Side-chain changes in a minibinder against an Autolykiviridae coil containing protein

The starting design was a 94-residue minibinder that lay with its first strand along a strand of the target, a coil containing protein from Autolykiviridae. Every structure and binding outcome here was computed, with no affinity measurements behind any of them.

Target: MNKFELVSVEEVLAKMPKSIHQHVELVKEQMRENIQHGYKFNDLYVLFEPWDKTLMVQCVEGKGLNSEFVEALYKAAINNGFEYIQFVTPHKGLHRMVKELKPERVEYRYICKLSEVNL

Starting design: SLENEEIKVKKVQMRLFIFNMQGDSSKPEIQVAIDFELKGKDYRVEIIKNFKDAEKFEKTGKEVKKLLKEFKEKAKKGVTLKELKELVEKIENL

The two are predicted to dock like this:
Amino acid sequence: MNKFELVSVEEVLAKMPKSIHQHVELVKEQMRENIQHGYKFNDLYVLFEPWDKTLMVQCVEGKGLNSEFVEALYKAAINNGFEYIQFVTPHKGLHRMVKELKPERVEYRYICKLSEVNL
Amino acid sequence: SLENEEIKVKKVQMRLFIFNMQGDSSKPEIQVAIDFELKGKDYRVEIIKNFKDAEKFEKTGKEVKKLLKEFKEKAKKGVTLKELKELVEKIENL
């Protein structure tokens, strides 16, 4: 079950509605041009895009976002010659340190250097 | 004076990224990277723009693609560092 399975544009549209509903035509175009790729891992759907030596993890939707998925992702990225995984989320780890500045919205970019990951 | 130096454009890349983790959207981004040689040395300029509005994101992406296509055509005949800087500023101000 550590295998990513490539999925069609149609399955991405059906299974990732929250991720892509404002960007349907963009996602279709980029997947058809082989720029952006859709995969599933169990019941979890993901959109990936290579950017040089970085695997951009654009969207994740579904069930099973857990340590099994994270480990499989790191292994797949290394095996495909990527040096980094990058993802962006509006969730923060250290809200307390910045709340005095009254940020309206804080987004975090995670850049993971695969050579430094010890799984 | 360096601004008038001719550069060799080696690679022009552009991508439109959307970000959504389990239903939580982050601002979509346009990322541009240009690799070039100046006086025998290799350089890379990167631009990351994010957007609040999905429609503006996609429309700006089309304009950036057009600007990069035009720049690539000019680069065949030779471009200067100044012209690269002007392109970067134009993209950043979209």
């Amino acid at each position: 079950m550590n295998k990513f399975e490539l999925v069609s544009v149609e399955e991405v549209l059906a299974k990732m509605p929250k991720s892509i509903h404002q960007h349907v035509e963009l996602v279709k175009e980029q997947m058809r041009e082989n720029i952006q790729h859709g995969y599933k891992f169990n019941d979890l759907y993901v959109l990936f895009e290579p950017w040089d030596k970085t695997l951009m993890v654009q969207c994740v939707e579904g069930k099973g976002l857990n340590s099994e998925f994270v480990e499989a992702l790191y292994k797949a990225a290394i095996n495909n010659g990527f040096e980094y995984i990058q993802f962006v989320t509006p969730h923060k780890g250290l809200h307390r340190m910045v709340k005095e500045l009254k940020p309206e919205r804080v987004e975090y970019r995670y850049i993971c250097k695969l050579s430094e990951v010890n799984l | 004076s360096l601004e008038n130096e001719e550069i060799k454009v080696k690679k022009v890349q552009m991508r439109l990224f959307i970000f959504n983790m389990q239903g939580d959207s982050s601002k979509p981004e346009i990322q541009v990277a240009i690799d070039f040689e100046l006086k025998g040395k290799d350089y890379r300029v990167e631009i990351i723009k994010n957007f609040k509005d999905a429609e503006k994101f996609e429309k700006t992406g089309k304009e950036v693609k057009k600007l990069l296509k035009e720049f690539k055509e000019k680069a065949k005949k030779g471009v200067t560092l100044k012209e690269l800087k002007e392109l970067v500023e134009k993209i950043e101000n979209l």

Binder Asn20 and Gln22 paired with the target's backbone at Gln58 and Val60. Binder Gln13, Arg15 and Phe17 gathered around target Trp51, near the acidic Glu49 and Asp52, while the binder's first helix met target Gln22, His23 and Leu26. Each variant was compared with the template, meaning the best design up to that point, initially this one.

Changing Ser26 to Gln lowered the predicted affinity. This binder loop residue had rested against target Val88, whereas glutamine lay against Thr89 and Pro90. Binder Asn20 also lost its hydrogen bond to the target's Lys18 backbone, so the longer side chain may have nudged the fit.

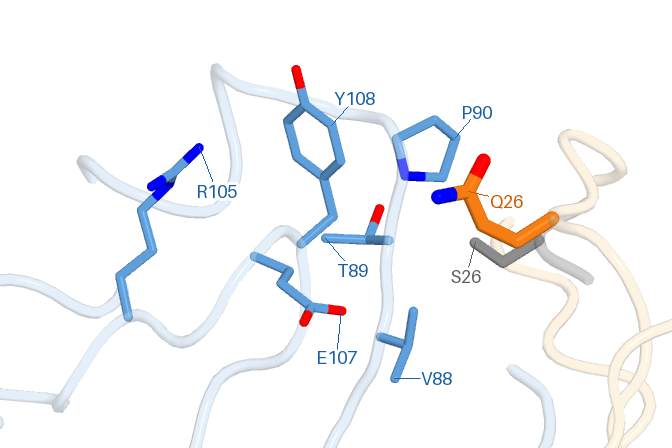
Ser26 to Gln near target Val88, Thr89 and Pro90, with the old side chain gray, the new one orange and target residues blue. These views use one predicted model apiece and draw its polar contacts as dashes; a bond that most other predictions lack is treated as absent in the text.

Modelling Gln13 to Arg, Phe17 to Arg and Gln22 to Glu together suggested much poorer binding. The original residues had engaged target Asp52, Trp51 and the backbone around Val60, respectively. No reliable bound arrangement emerged, and the blame could not be divided.

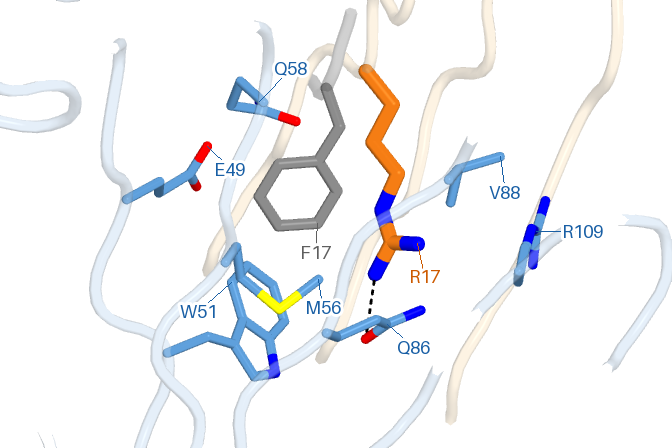
Phe17 to Arg among target Glu49, Trp51, Met56 and Gln58.

The variant with Lys11 to Asp, Phe19 to Tyr and Asn20 to His came out far worse than the template in the prediction. Lys11 had only grazed target Asp52, but Phe19 had covered Met56 and Val88, and Asn20 had anchored the strand pairing. Charge repulsion or crowding was plausible, but the complex was too uncertain to tell.

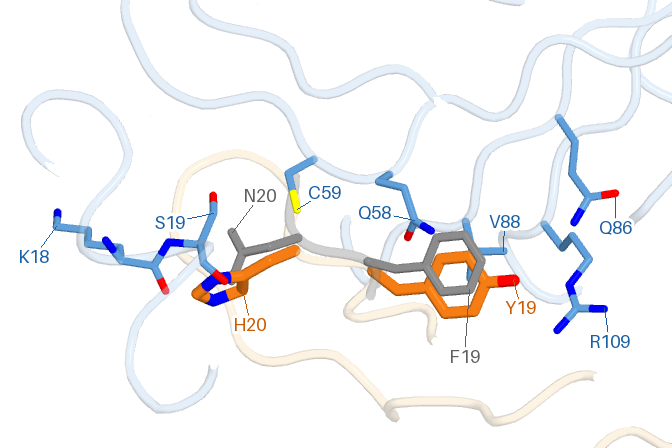
Asn20 to His and Phe19 to Tyr near target Lys18, Ser19, Gln58 and Val88.

With Ala54 to Met, binding would probably be severely compromised. The alanine, in the binder's first helix, had sat against target Gln22. Methionine gave no dependable placement, perhaps because there was little room there.

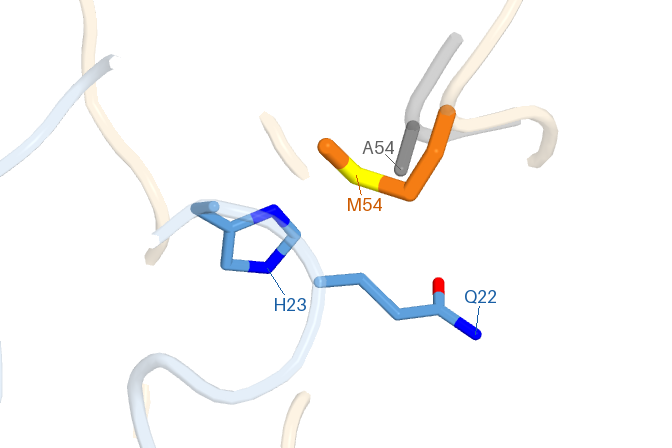
Ala54 to Met beside target Gln22 and His23.

Once Gln22 was changed to Gly, the modelled interaction was badly undermined. This binder loop residue had hydrogen bonded to the target's backbone at Val60 and Gly62. The variant could not be placed convincingly; glycine's flexibility may have loosened the end of the paired strand.

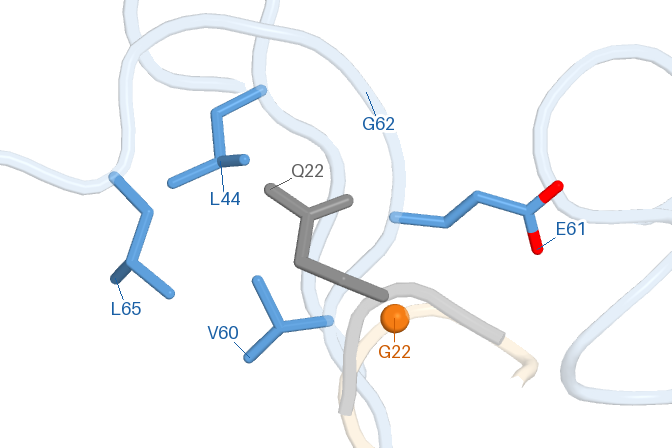
Gln22 to Gly near target Val60, Glu61 and Gly62.

Changing Asp24 to Asn left the predicted affinity about the same, and the template stayed. Both loop side chains touched target Pro90 and His91 and hydrogen bonded to the histidine, so the negative charge seemed dispensable.

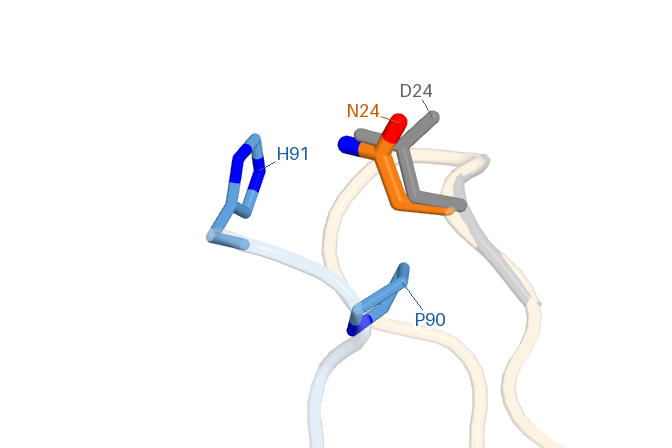
Asp24 to Asn beside target Pro90 and His91.

Calculations on Met14 to Val, Met21 to Ser and Ala54 to Gln pointed to far weaker binding, with no trustworthy complex. Met14 had hardly reached target Trp51, but Met21 had nestled among Val57, Val60 and Thr89. Losing that nonpolar bulk could have hurt, as could enlarging binder position 54.

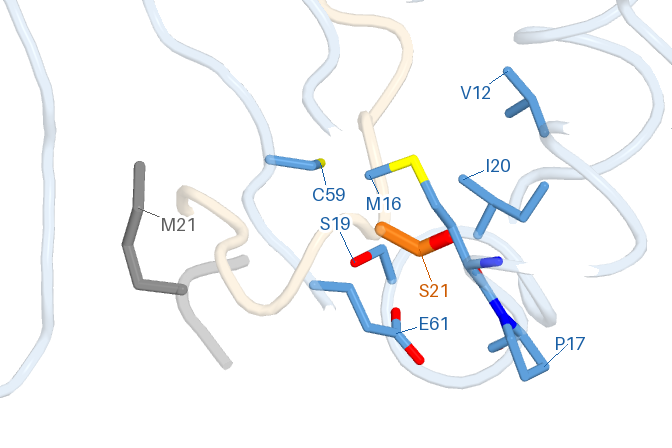
Met21 to Ser, with the variant overlaid on the earlier design's pose, near target Ser19, Ile20, Cys59 and Glu61.

Ile18 to Met was predicted to be far worse than the template. The isoleucine had touched target His23 and Cys59, with its backbone bonded to Gln58. No clear binding mode remained, possibly because a branched side chain supported the binder's strand better than flexible methionine.

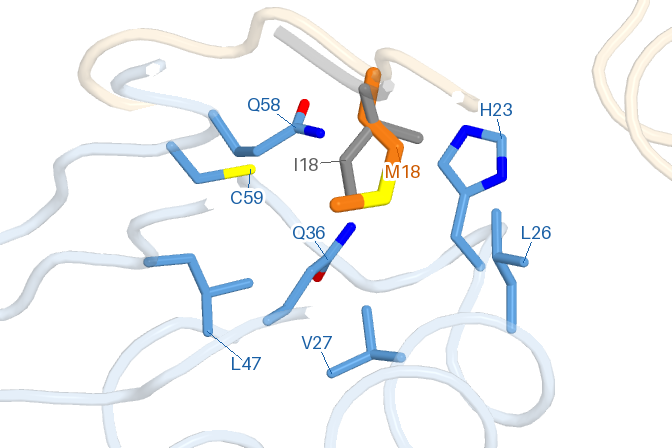
Ile18 to Met among target His23, Leu26, Gln58 and Cys59.

Making Arg15 to His, Gln31 to Met and Glu58 to Val would be expected to damage binding heavily. The changes removed a salt bridge to target Glu49, a marginal contact near Trp51 and a hydrogen bond to His23. The resulting model was too uncertain to show which mattered.

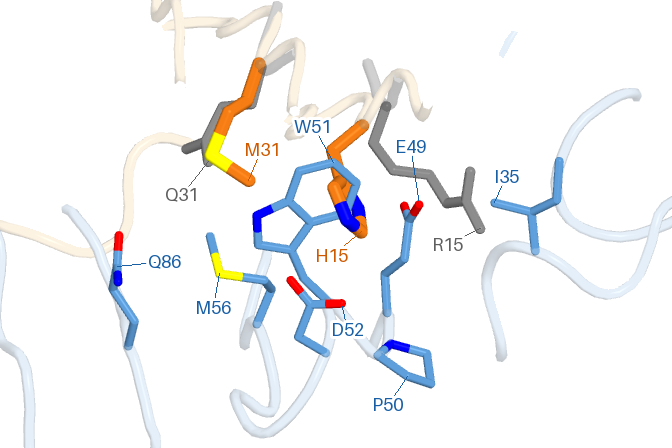
Arg15 to His and Gln31 to Met, overlaid on the earlier design's pose, near target Glu49, Trp51 and Met56.

After Gln13 to His, the computed interaction was weaker. Histidine still lay against target Trp51 but lost glutamine's hydrogen bond to Asp52. This first-strand position apparently needed a donor able to reach the carboxylate.

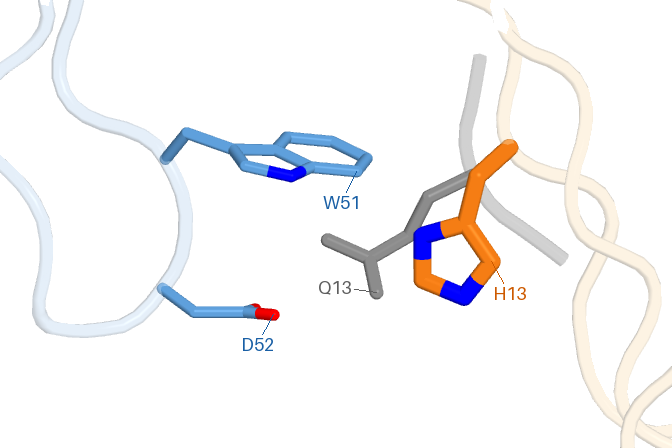
Gln13 to His beside target Trp51 and Asp52.

Together, Phe17 to Met, Val32 to Ala and Ala33 to Gly cut the predicted affinity sharply and left the binding mode unresolved. Phe17 and Ala33 had both touched target Trp51, while Val32 had no consistent target contact. Trimming neighboring residues may also have destabilized the binder's second strand.

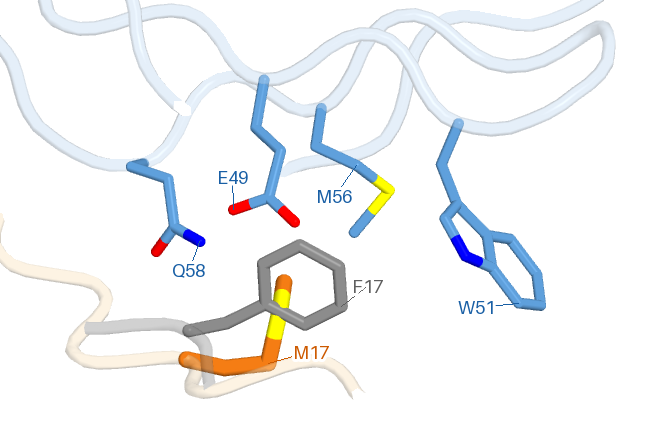
Phe17 to Met among target Glu49, Trp51, Met56 and Gln58.

Modelling Asn20 to Gln indicated much poorer binding. The backbone pairing with target Gln58 and Val60 survived and a contact with Cys59 appeared, but the hydrogen bond to the Lys18 backbone vanished. The extra methylene probably carried the amide out of position.

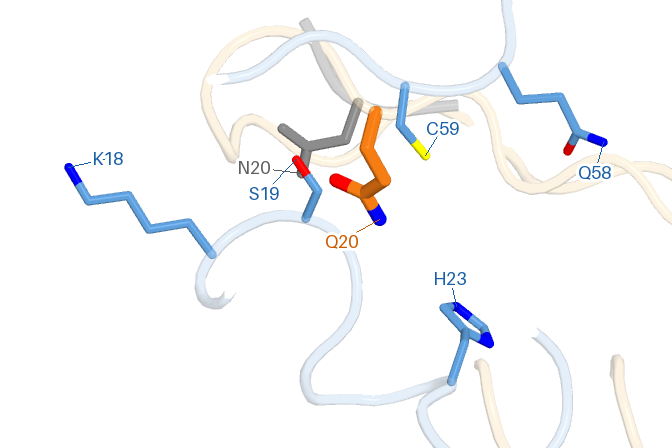
Asn20 to Gln near target Lys18, Ser19, Gln58 and Cys59.

Arg44 to Ile fell far below the template in the calculations, with no credible docking. From the binder's third strand, arginine had formed a salt bridge with target Asp52. Isoleucine offered that acid no partner, which likely explained the loss.

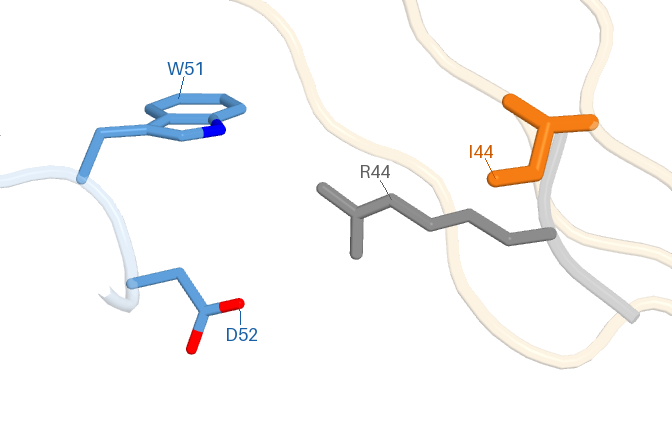
Arg44 to Ile near target Trp51 and Asp52.

With Ala54 to Ser, binding would probably be weaker. Serine kept the contact with target Gln22 and added hydrogen bonds to it and His23, but binder Asn20 lost its bond to target Lys18. The new bonds apparently did not pay for the disturbance, and serine also suits a helix less than alanine does.

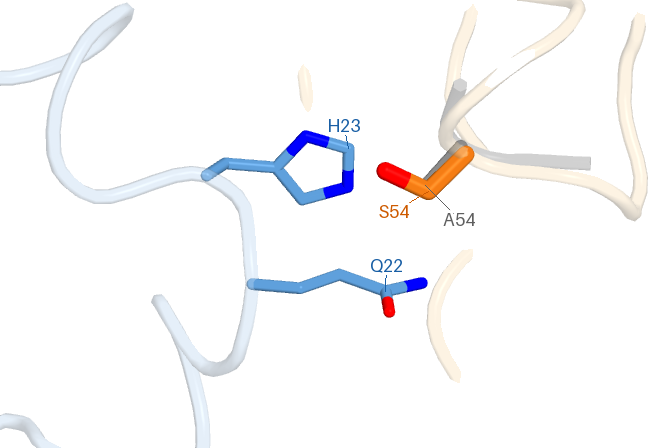
Ala54 to Ser beside target Gln22 and His23.

Once Arg15 became Glu, the predicted interaction was greatly weakened, and the binder had no well-defined position. Arginine had lain across target Ile35 and Trp51 and paired with Glu49. Reversing the charge presumably turned attraction into repulsion.

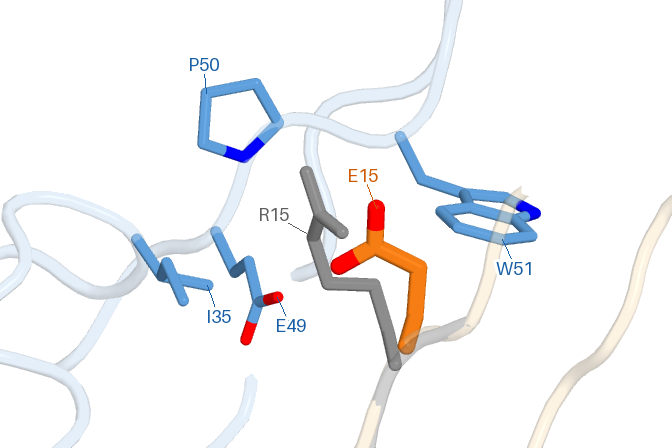
Arg15 to Glu, overlaid on the earlier design's pose, near target Ile35, Glu49 and Trp51.

Changing Gln31 to His improved the predicted affinity, and this variant became the template. From the binder's second strand, glutamine had only brushed target Trp51, Met56, Gln86 and Arg109. Histidine settled against Trp51, its flat ring plausibly suiting the indole.

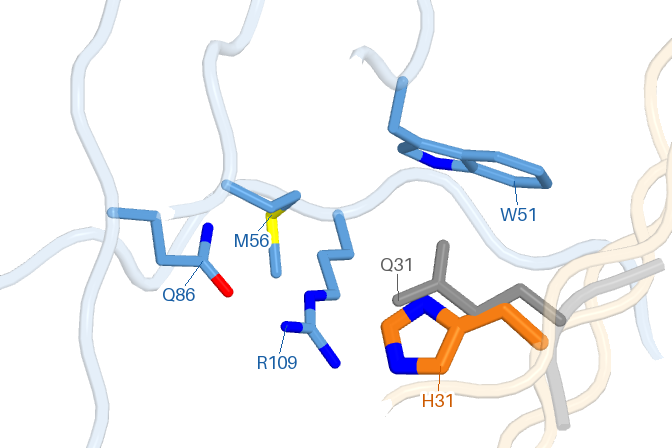
Gln31 to His among target Trp51, Met56, Gln86 and Arg109.

Modelling Phe17 to Arg, Met21 to Tyr and Lys27 to Ser suggested better binding, and all three were carried forward. Arg17 gave up phenylalanine's contact with target Trp51 but kept Met56 and Gln58 and formed a salt bridge with Glu49. Tyr21 traded target Leu94 for Phe87 and Val88 and hydrogen bonded to the Val57 backbone. Ser27 hydrogen bonded to target Glu107, where lysine had made no lasting contact. No change could be credited alone, but Arg17 was evidently acceptable in this company, despite its earlier appearance in a much poorer variant.

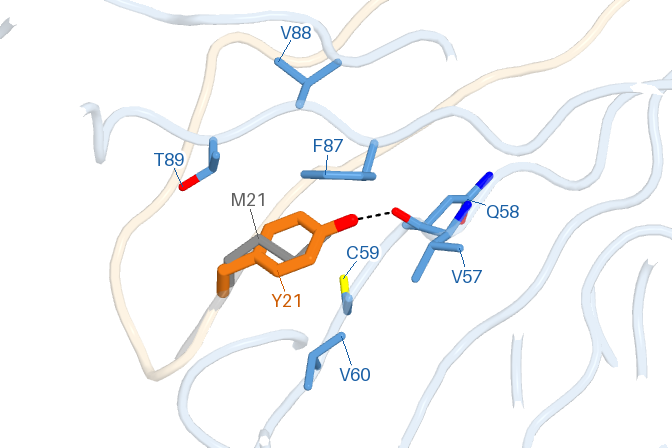
Met21 to Tyr among target Val57, Val60, Phe87, Val88 and Thr89.

Gln13 to Arg, Ser25 to Pro and His31 to Gln together came out about level with the template in the prediction, and were not kept. Arg13 turned the hydrogen bond to target Asp52 into a salt bridge, while binder Lys11 lost the bridge it had by then formed there. Proline lost serine's backbone hydrogen bond to target Arg105, and Gln31 now touched Trp51 as histidine had. Gains and losses may have cancelled.

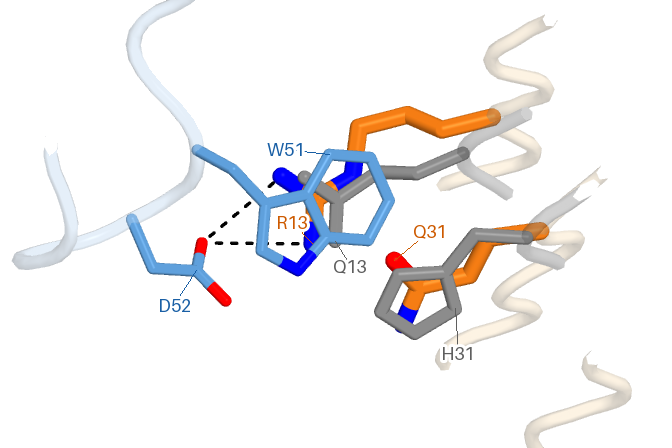
Gln13 to Arg and His31 to Gln beside target Trp51 and Asp52.

With Gln13 to Arg, Tyr21 to Leu and Asn50 to Thr, binding would probably improve, and this variant became the template. Arg13 again took over the salt bridge to target Asp52 from binder Lys11. Leu21 gave up tyrosine's hydrogen bond, kept target Val60 and Thr89, and reached Leu65 and His91, consistent with a largely nonpolar site. Asn50 had only skimmed target Arg109, and threonine made no stable contact. The individual contributions remained unknown.

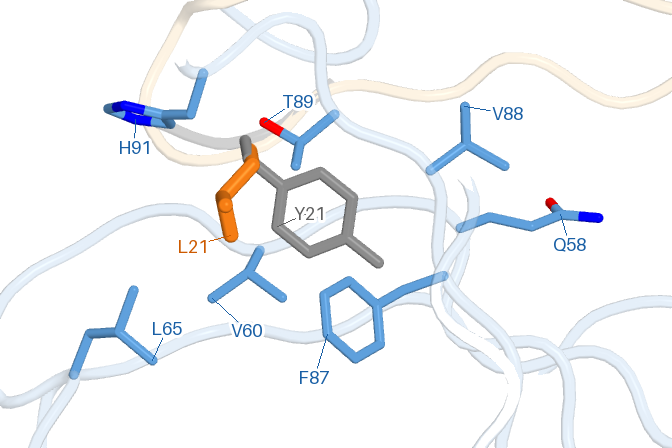
Tyr21 to Leu among target Val60, Leu65, Thr89 and His91.

That variant was the best overall, predicted to bind far better than the start through a confidently modelled interface. It carried Gln13 to Arg, Phe17 to Arg, Met21 to Leu, Lys27 to Ser, Gln31 to His and Asn50 to Thr.

Final design: SLENEEIKVKKVRMRLRIFNLQGDSSSPEIHVAIDFELKGKDYRVEIIKTFKDAEKFEKTGKEVKKLLKEFKEKAKKGVTLKELKELVEKIENL

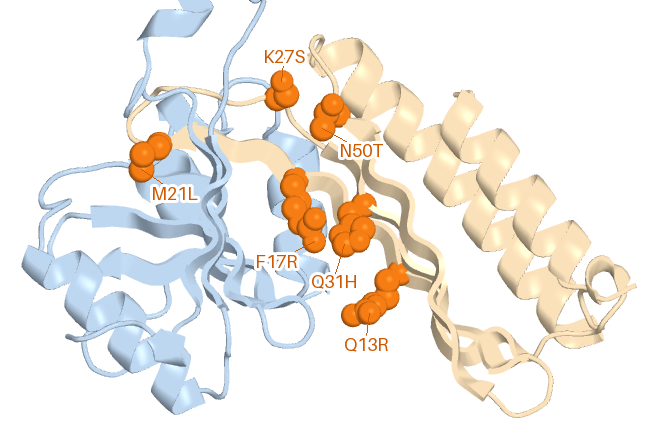
The whole final complex, with the target pale blue, the binder pale orange and side chains that differ from the start as orange spheres.

For this target, the predictions favored a binder strand paired with the backbone at target Gln58 and Val60, with Ile18, Asn20 and Gln22 retained on the binder. Around target Glu49, Trp51 and Asp52 they favored long, positive side chains: arginine at binder positions 15 and 44, and also at 13 and 17, although those two were only tested in combinations. Histidine at 31 helped cover the tryptophan. The best design also kept Phe19 over target Met56 and Val88, had a sizable nonpolar residue at 21, and used small polar loop residues toward target His91, Arg105 and Glu107.

The predictions argued against an acid at binder position 15, losing the charge at 44, histidine at 13, methionine at 18, glycine at 22, and lengthening Asn20 or Ser26. Position 54 did best as alanine, with neither added bulk nor extra hydrogen bonds favored there.